One arginine stands out at this site: it is the only one there, a positive charge beside the greasy side chains of neighboring helices. A binder must cover the grease and still give that charge a partner. The target is a metalloregulator of the ArsR/SmtB family from *Vibrio*; such proteins typically repress genes by binding DNA and let go when metal ions bind.

Target sequence: MQDIFEALSDPHRRKILDMLKHGELCSSDIASQLDITPASVTHHLNKLRSANLIIKTRKGRNIYYTVHTSLMEDVLTYMYSLIDTKGLK

Starting binder, a 91-residue minibinder: SRLLEALRKAAEYSKLLAAQLARKRGKDISLEVEVEDKEDEVDVKLTFYRNGEPVVVEPLPFKKKKVKPVVASAFVLLTVLVIVEELIKQN

Predicted structure:
């Protein structure tokens, strides 16, 4: 969880994950929507990959990024287990 | 729909998460969540209050045909966690 929190502490990385929640994108698609350099986009993508939030996949000659769905399942299960639900009962 | 049900649950849990984090730090932070079911998407709007005043509004639209419910739910909870922790640090 600490690595995920640190990866998402940057607004650009949150925006990247926000874009990827709807499907795969290549780095140029991501860069076109962020007002930062392509080198900075690559740095942010590597940070998100290191936290296992996204997966890099080669499809032919192109590289795409997707949300790591199984990690998101684990995160959701963990976060729900930490939240006190006595107020709901 | 499965997405709508998942996001309504995530919204309820997010409000509890925000309250629990704020209470542990003696801060007056609360969260209101609006979940709007539309034709092609479910729109989640997070409104964070500090000392009774709205300080952050975060819109999170989710396209029904493109997003998995588990991804949408995790994204809402992670967004809430990150924003609440930032507000706690800012005082």
């Amino acid at each position: 969880m600490q690595d995920i929190f640190e990866a998402l502490s940057d607004p650009h990385r949150r925006k990247i994950l926000d874009m990827l929640k709807h499907g795969e994108l290549c780095s140029s698609d991501i860069a076109s929507q962020l007002d930062i350099t392509p080198a900075s986009v690559t740095h942010h993508l590597n940070k998100l990959r290191s936290a296992n939030l996204i997966i890099k996949t080669r499809k032919g000659r192109n590289i795409y990024y997707t949300v790591h769905t199984s990690l998101m399942e684990d995160v959701l299960t963990y976060m729900y287990s930490l939240i006190d639900t006595k107020g709901l009962k | 729909s499965r997405l709508l049900e998942a996001l309504r649950k995530a919204a309820e849990y997010s409000k509890l998460l925000a309250a629990q984090l704020a209470r542990k730090r003696g801060k007056d932070i609360s969260l209101e969540v609006e979940v709007e079911d539309k034709e092609d998407e479910v729109d989640v709007k997070l409104t964070f209050y500090r000392n009774g005043e709205p300080v952050v509004v975060e819109p999170l639209p989710f396209k029904k045909k493109k997003v998995k419910p588990v991804v949408a739910s995790a994204f809402v909870l992670l967004t809430v966690l990150v924003i609440v922790e930032e507000l706690i640090k800012q005082n």

The arginine is target Arg14, which faced binder Glu86 in a salt bridge. Binder helix 2 covered target Phe5, Leu8, Met72, Val75 and Met79, while helix 1 lay along Tyr80, Ile83 and Leu88. Strand 4 ran past Lys21 and His22. Everything here, structures and verdicts alike, is a prediction model's opinion of the interface; nothing was measured at the bench.

Each candidate below was compared with the incumbent, the best design so far.

## Candidate 1: Glu12Ala

The substitution Glu12Ala, in binder helix 1, was predicted to be tolerated, with no real change, and the starting design stayed the incumbent. Glu12 had only grazed target Leu88, and Ala12 did the same. A charge with so little contact probably contributed little, so trimming it cost little.

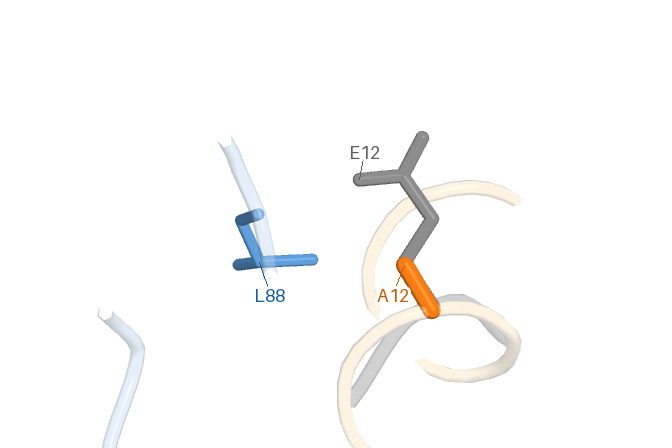
Glu12Ala beside target Leu88, with the old side chain in gray, the new one in orange and the target in blue. Dashes in these pictures mark polar contacts in a single prediction; some don't hold up in repeat predictions, and the text doesn't count them.

## Candidate 2: Lys68Arg/Val70Leu

Lys68Arg, in a loop, and Val70Leu, in helix 2, were together predicted to be strongly damaging, so the incumbent was kept. Arg68 still touched target Thr69 lightly and now brushed Glu73. Leu70 kept Val70's contact with Glu73 and added Leu76. More contact did not mean a better design; the bulkier leucine may have fitted poorly, but the pair cannot say which change did the harm.

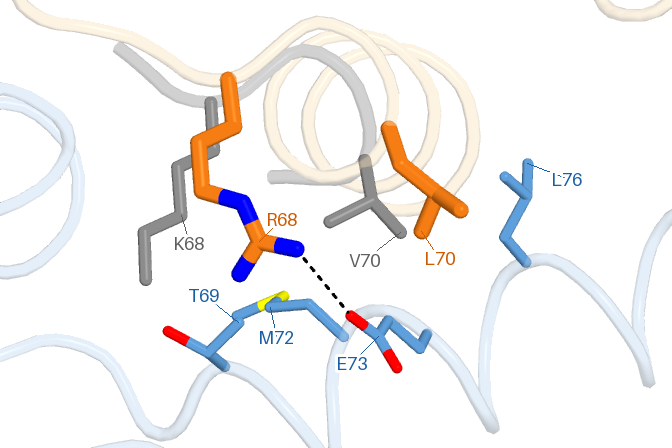
Val70Leu and Lys68Arg near target Thr69, Met72, Glu73 and Leu76.

## Candidate 3: Leu60Met/Leu77Gln

Leu60Met in strand 4 and Leu77Gln in helix 2 were predicted to be strongly damaging as a pair, and the incumbent stood. Met60 kept a light touch on target Lys21 but lost Asp18. Gln77 still lay against Met79 and Tyr80, as Leu77 had. Elsewhere, binder Lys9 lost Tyr80. A polar amide is a poorer match than leucine for a greasy surface, which may be part of the reason, though the two effects were not separated.

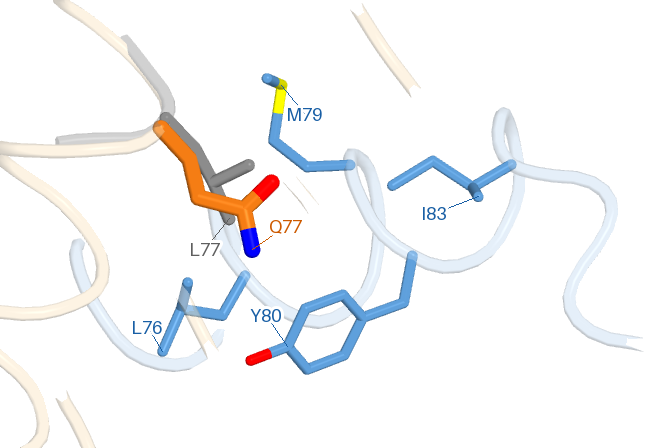
Leu77Gln near target Leu76, Met79, Tyr80 and Ile83.

## Candidate 4: Lys45Val/Leu81Tyr

Lys45Val, in strand 2, joined Leu81Tyr, in helix 2, and the pair was predicted to be advantageous. It became the incumbent. Residue 45 had no lasting contact with the target before or after. Tyr81 kept Leu81's hold on target Phe5 and Met79, and its aromatic ring may suit those neighbors. Nearby contacts with Phe5 were reshuffled: Leu78 gained one, while Val82 and Glu85 lost theirs. How much each substitution gave is unknown.

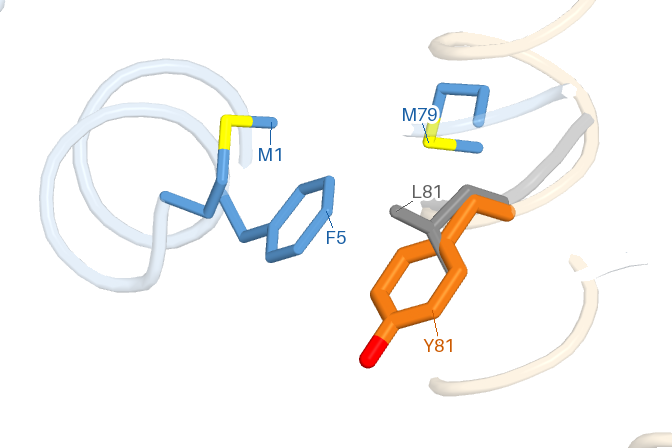
Leu81Tyr near target Met1, Phe5 and Met79.

## Candidate 5: Phe75Val/Tyr81Leu

Both substitutions, Phe75Val and Tyr81Leu, fell in helix 2, and together they were predicted to be damaging. The incumbent was unchanged. Phe75 had filled a space against target Leu17, Asp18 and Lys21; Val75 only skimmed Lys21. Leu81 kept Met79 but lost Phe5. The small valine probably left a gap that the aromatic ring had filled, although the change at 81 may have added to the loss.

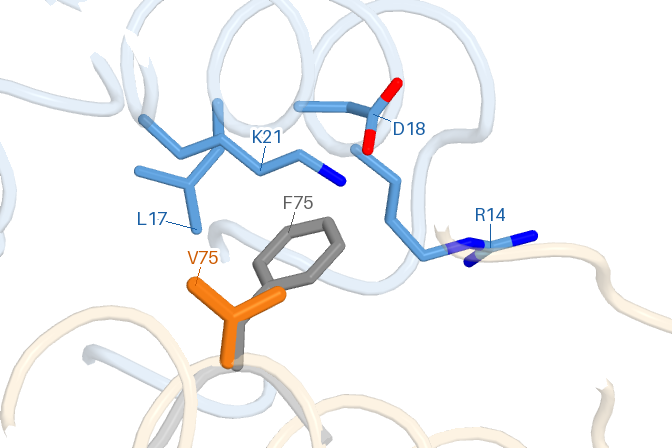
Phe75Val near target Arg14, Leu17, Asp18 and Lys21.

## Candidate 6: Lys63Gly/Val71Ile

Lys63Gly, in strand 4, and Val71Ile, in helix 2, were predicted to be strongly damaging in combination, and the incumbent remained. Gly63 kept the backbone hydrogen bond to target His22 but had no side chain to rest against it. Val71 had nestled against Lys21, Val67 and Met72 of the target; Ile71 made only slight contact with Lys21 and Thr69. The extra bulk at 71 may not have fitted, but glycine's share is unresolved.

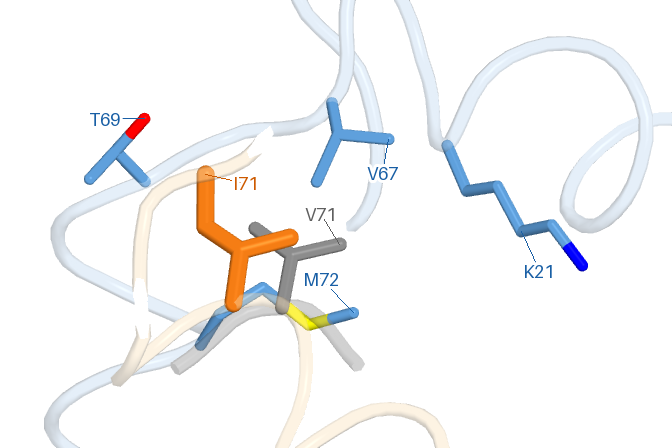
Val71Ile near target Lys21, Val67, Thr69 and Met72.

## Candidate 7: Pro61Val

Pro61Val, made alone in strand 4, was predicted to be advantageous and was carried forward as the incumbent. In the previous design, Pro61's backbone had hydrogen-bonded to target Lys21. Val61's backbone reached both Lys21 and His22. Valine is generally more at home in a strand than proline, which may have helped this edge sit well.

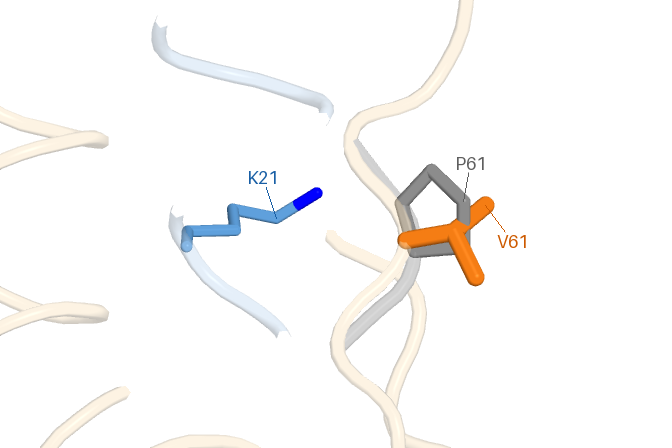
Pro61Val near target Lys21.

## Candidate 8: Gln20Glu

Gln20Glu, in helix 1, was predicted to be tolerated, neither gaining nor losing noticeably, so the incumbent was retained. Gln20's side chain had hydrogen-bonded to the backbone of target Leu82 and Asp84 and rested on Ile83. Glu20 gave all that up and leaned on Leu88 instead. The contacts do not explain why such a visible loss cost so little.

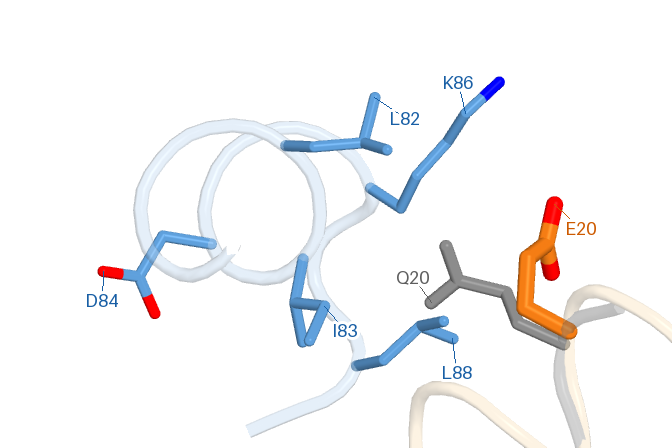
Gln20Glu near target Leu82, Ile83, Asp84, Lys86 and Leu88.

## Candidate 9: Tyr13Trp/Leu78Ile

Tyr13Trp, in helix 1, and Leu78Ile, in helix 2, were together predicted to be damaging, and the incumbent held. Trp13 kept target Tyr80, Ile83 and Thr85 but lost Leu88. Ile78 kept Phe5, Leu8 and Val75 but lost Met72. Isoleucine is as greasy as leucine but differently shaped, so fit may matter here more than oiliness. The pair does not reveal which position mattered more.

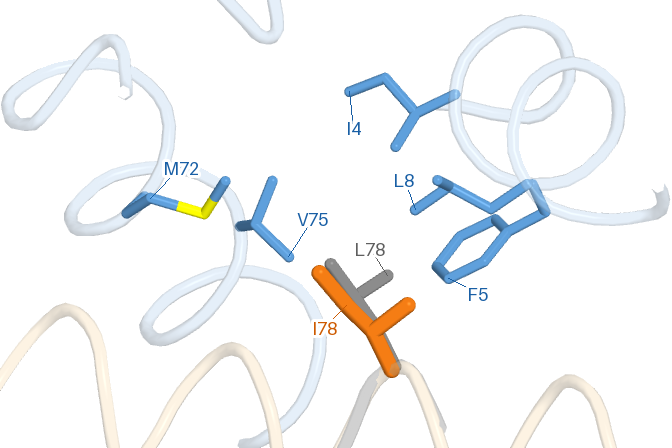
Leu78Ile near target Ile4, Phe5, Leu8, Met72 and Val75.

## Candidate 10: Lys9Gln/Val67Glu

Lys9Gln, in helix 1, and Val67Glu, in the loop before helix 2, were predicted to be damaging as a pair; the incumbent stayed. Glu67 gained a salt bridge with target Lys21 and a hydrogen bond to His22, an attractive match on paper. Against that, Gln9 held Tyr80 only weakly, Lys63 lost its backbone hydrogen bond to His22, and Val82 lost Arg14. Perhaps the new charge pair did not repay those losses.

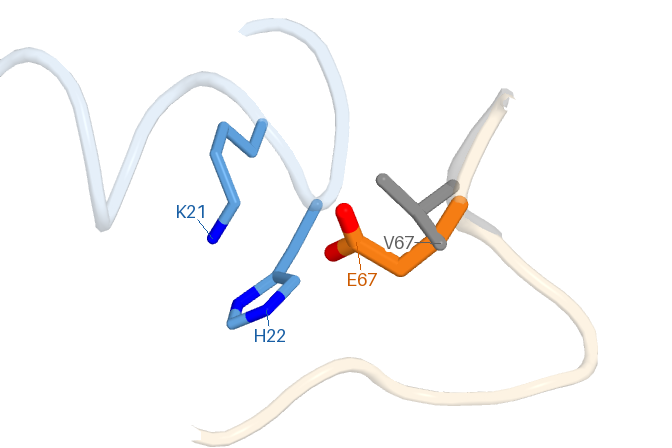
Val67Glu near target Lys21 and His22.

## Candidate 11: Glu12Arg

Glu12Arg returned to helix 1 and was predicted to be tolerated, with no meaningful difference, leaving the incumbent in place. Arg12, like Glu12, only grazed target Leu88. Reversing the charge mattered as little as removing it had, which suggests that this position lies at the margin of the interface.

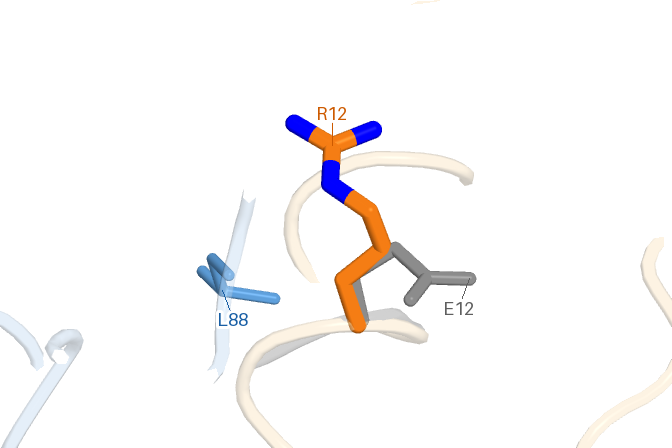
Glu12Arg near target Leu88.

## Candidate 12: Phe62Tyr

Phe62Tyr, a lone substitution in strand 4, was predicted to be damaging, so the incumbent was not replaced. Tyr62 rested on target Lys21 just as Phe62 had, while binder Val67 lost its contact with that lysine. The added hydroxyl is polar and may have been unwelcome, but the contacts account for the drop only in part.

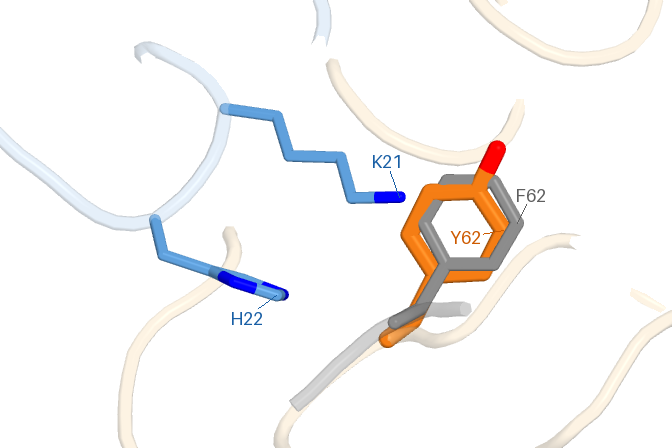
Phe62Tyr near target Lys21 and His22.

## Candidate 13: Leu78Tyr

Leu78Tyr, alone in helix 2, was predicted to be strongly damaging, and the incumbent survived. Leu78 had touched target Phe5, Leu8, Met72 and Val75; Tyr78 kept only the first two. Binder Val82 also lost Leu8, and Val67 lost Lys21. A large ring with a polar tip probably could not replace a compact leucine among these greasy neighbors.

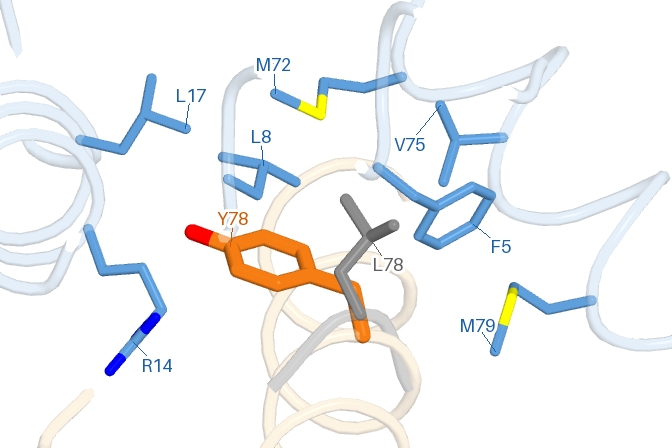
Leu78Tyr near target Phe5, Leu8, Arg14, Leu17, Met72, Val75 and Met79.

## Candidate 14: Phe75Tyr/Ile83Leu

Phe75Tyr and Ile83Leu, both in helix 2, were predicted to be advantageous together and became the incumbent. Tyr75 kept Phe75's contacts with target Leu17, Asp18 and Lys21, and its side chain added hydrogen bonds to Asp18 and to the backbone of Arg14. Leu83 made a faint contact with Arg14 where Ile83 had made none that lasted. The tyrosine's hydroxyl is the likelier source of the gain, but this was not isolated.

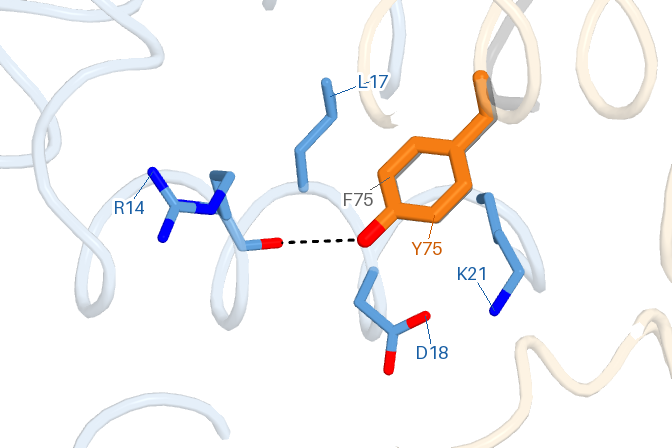
Phe75Tyr near target Arg14, Leu17, Asp18 and Lys21.

## Candidate 15: Leu16Ala/Phe62Tyr

Leu16Ala, in helix 1, was combined with Phe62Tyr, in strand 4, and the pair was predicted to be damaging. The incumbent stood. Ala16 kept target Leu88 but lost Ile83, as expected of a shorter side chain. Tyr62 again kept Lys21, while Tyr75 lost it. Since Phe62Tyr had already been unfavorable alone, the cost of Leu16Ala remains uncertain.

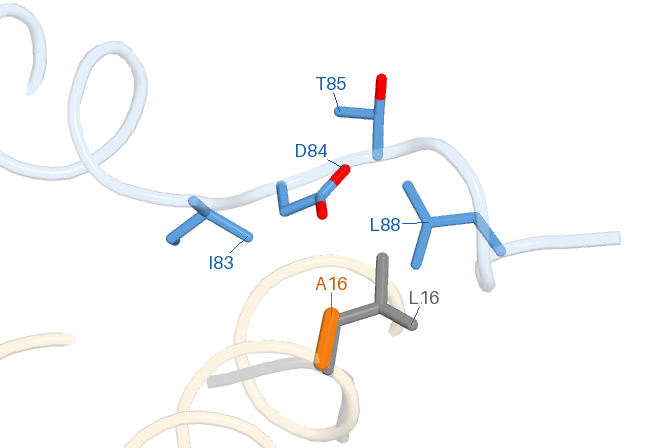
Leu16Ala near target Ile83, Asp84, Thr85 and Leu88.

## Candidate 16: Tyr81Lys

Tyr81Lys, in helix 2, was predicted to be tolerated, essentially level with the incumbent, which was kept. Lys81 still lay along target Phe5 and Met79, though neighboring Leu78 lost Ile4. Lysine's long carbon chain can cover greasy surface while its charge stays near water, which may be why it could stand in for tyrosine.

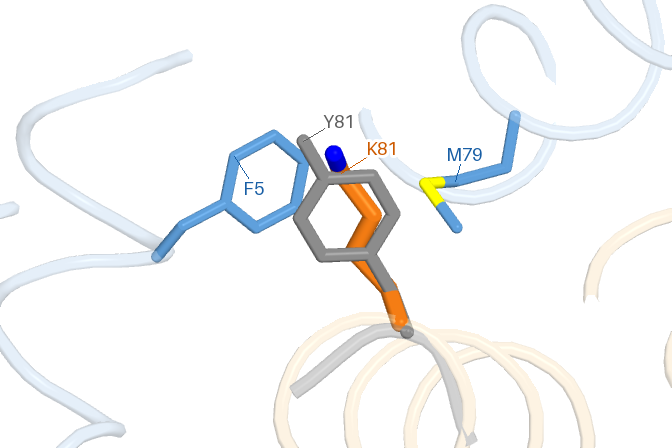
Tyr81Lys near target Phe5 and Met79.

## Candidate 17: Ala10Asn/Val67Ile

Ala10Asn, in helix 1, and Val67Ile, in the loop before helix 2, were predicted to be damaging together, so the incumbent was retained. Asn10 gained a hydrogen bond to target Tyr80, and Ile67 kept Lys21 and His22. But Lys9 lost Tyr80, and Val71 lost both Lys21 and the target's Val67. The added bulk may have disturbed these neighbors; which substitution was responsible is unclear.

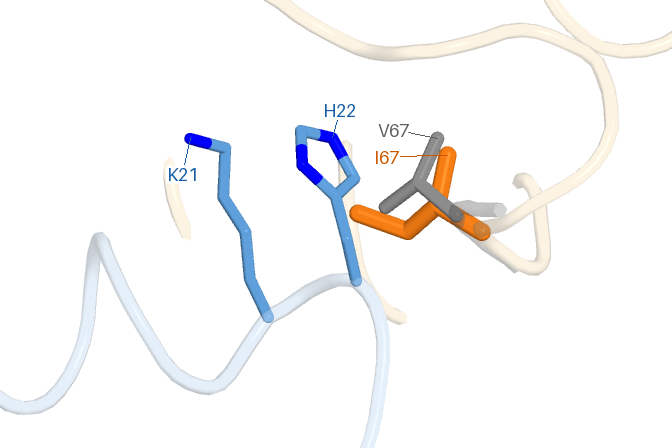
Val67Ile near target Lys21 and His22.

## The final design

The best design was the one reached with Phe75Tyr/Ile83Leu. It also carried Lys45Val, Leu81Tyr and Pro61Val, and was predicted to be far better than the start.

Final binder sequence: SRLLEALRKAAEYSKLLAAQLARKRGKDISLEVEVEDKEDEVDVVLTFYRNGEPVVVEPLVFKKKKVKPVVASAYVLLTVYVLVEELIKQN

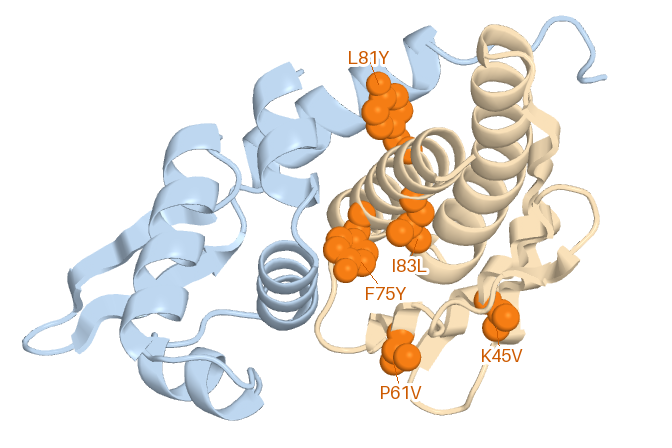
The whole final complex, with the target pale blue, the binder pale orange and the side chains that differ from the start shown as orange spheres.

## What this target wants from a binder

The predictions favored a greasy, closely fitted helix 2. Leucine at 78 was the clearest need: tyrosine alone was strongly damaging, and isoleucine did poorly in a pair. Position 75 favored a large aromatic side chain, with tyrosine promising because it could also reach Asp18 and Arg14. Valine at 70 and 71 and leucine at 77 looked worth keeping, though their replacements were tested only in pairs.

Along Lys21 and His22, the predictions favored valine over proline at 61 and phenylalanine over tyrosine at 62. Valine at 67 also seemed the safer choice, with doubt, since glutamate and isoleucine each came with a second change.

Position 81 accepted tyrosine or lysine, long side chains that could cover Phe5 and Met79. Positions 12 and 20 in helix 1 were forgiving. The main things to avoid were misfitting bulk in the helix 2 core and the assumption that a new hydrogen bond or salt bridge must improve the whole.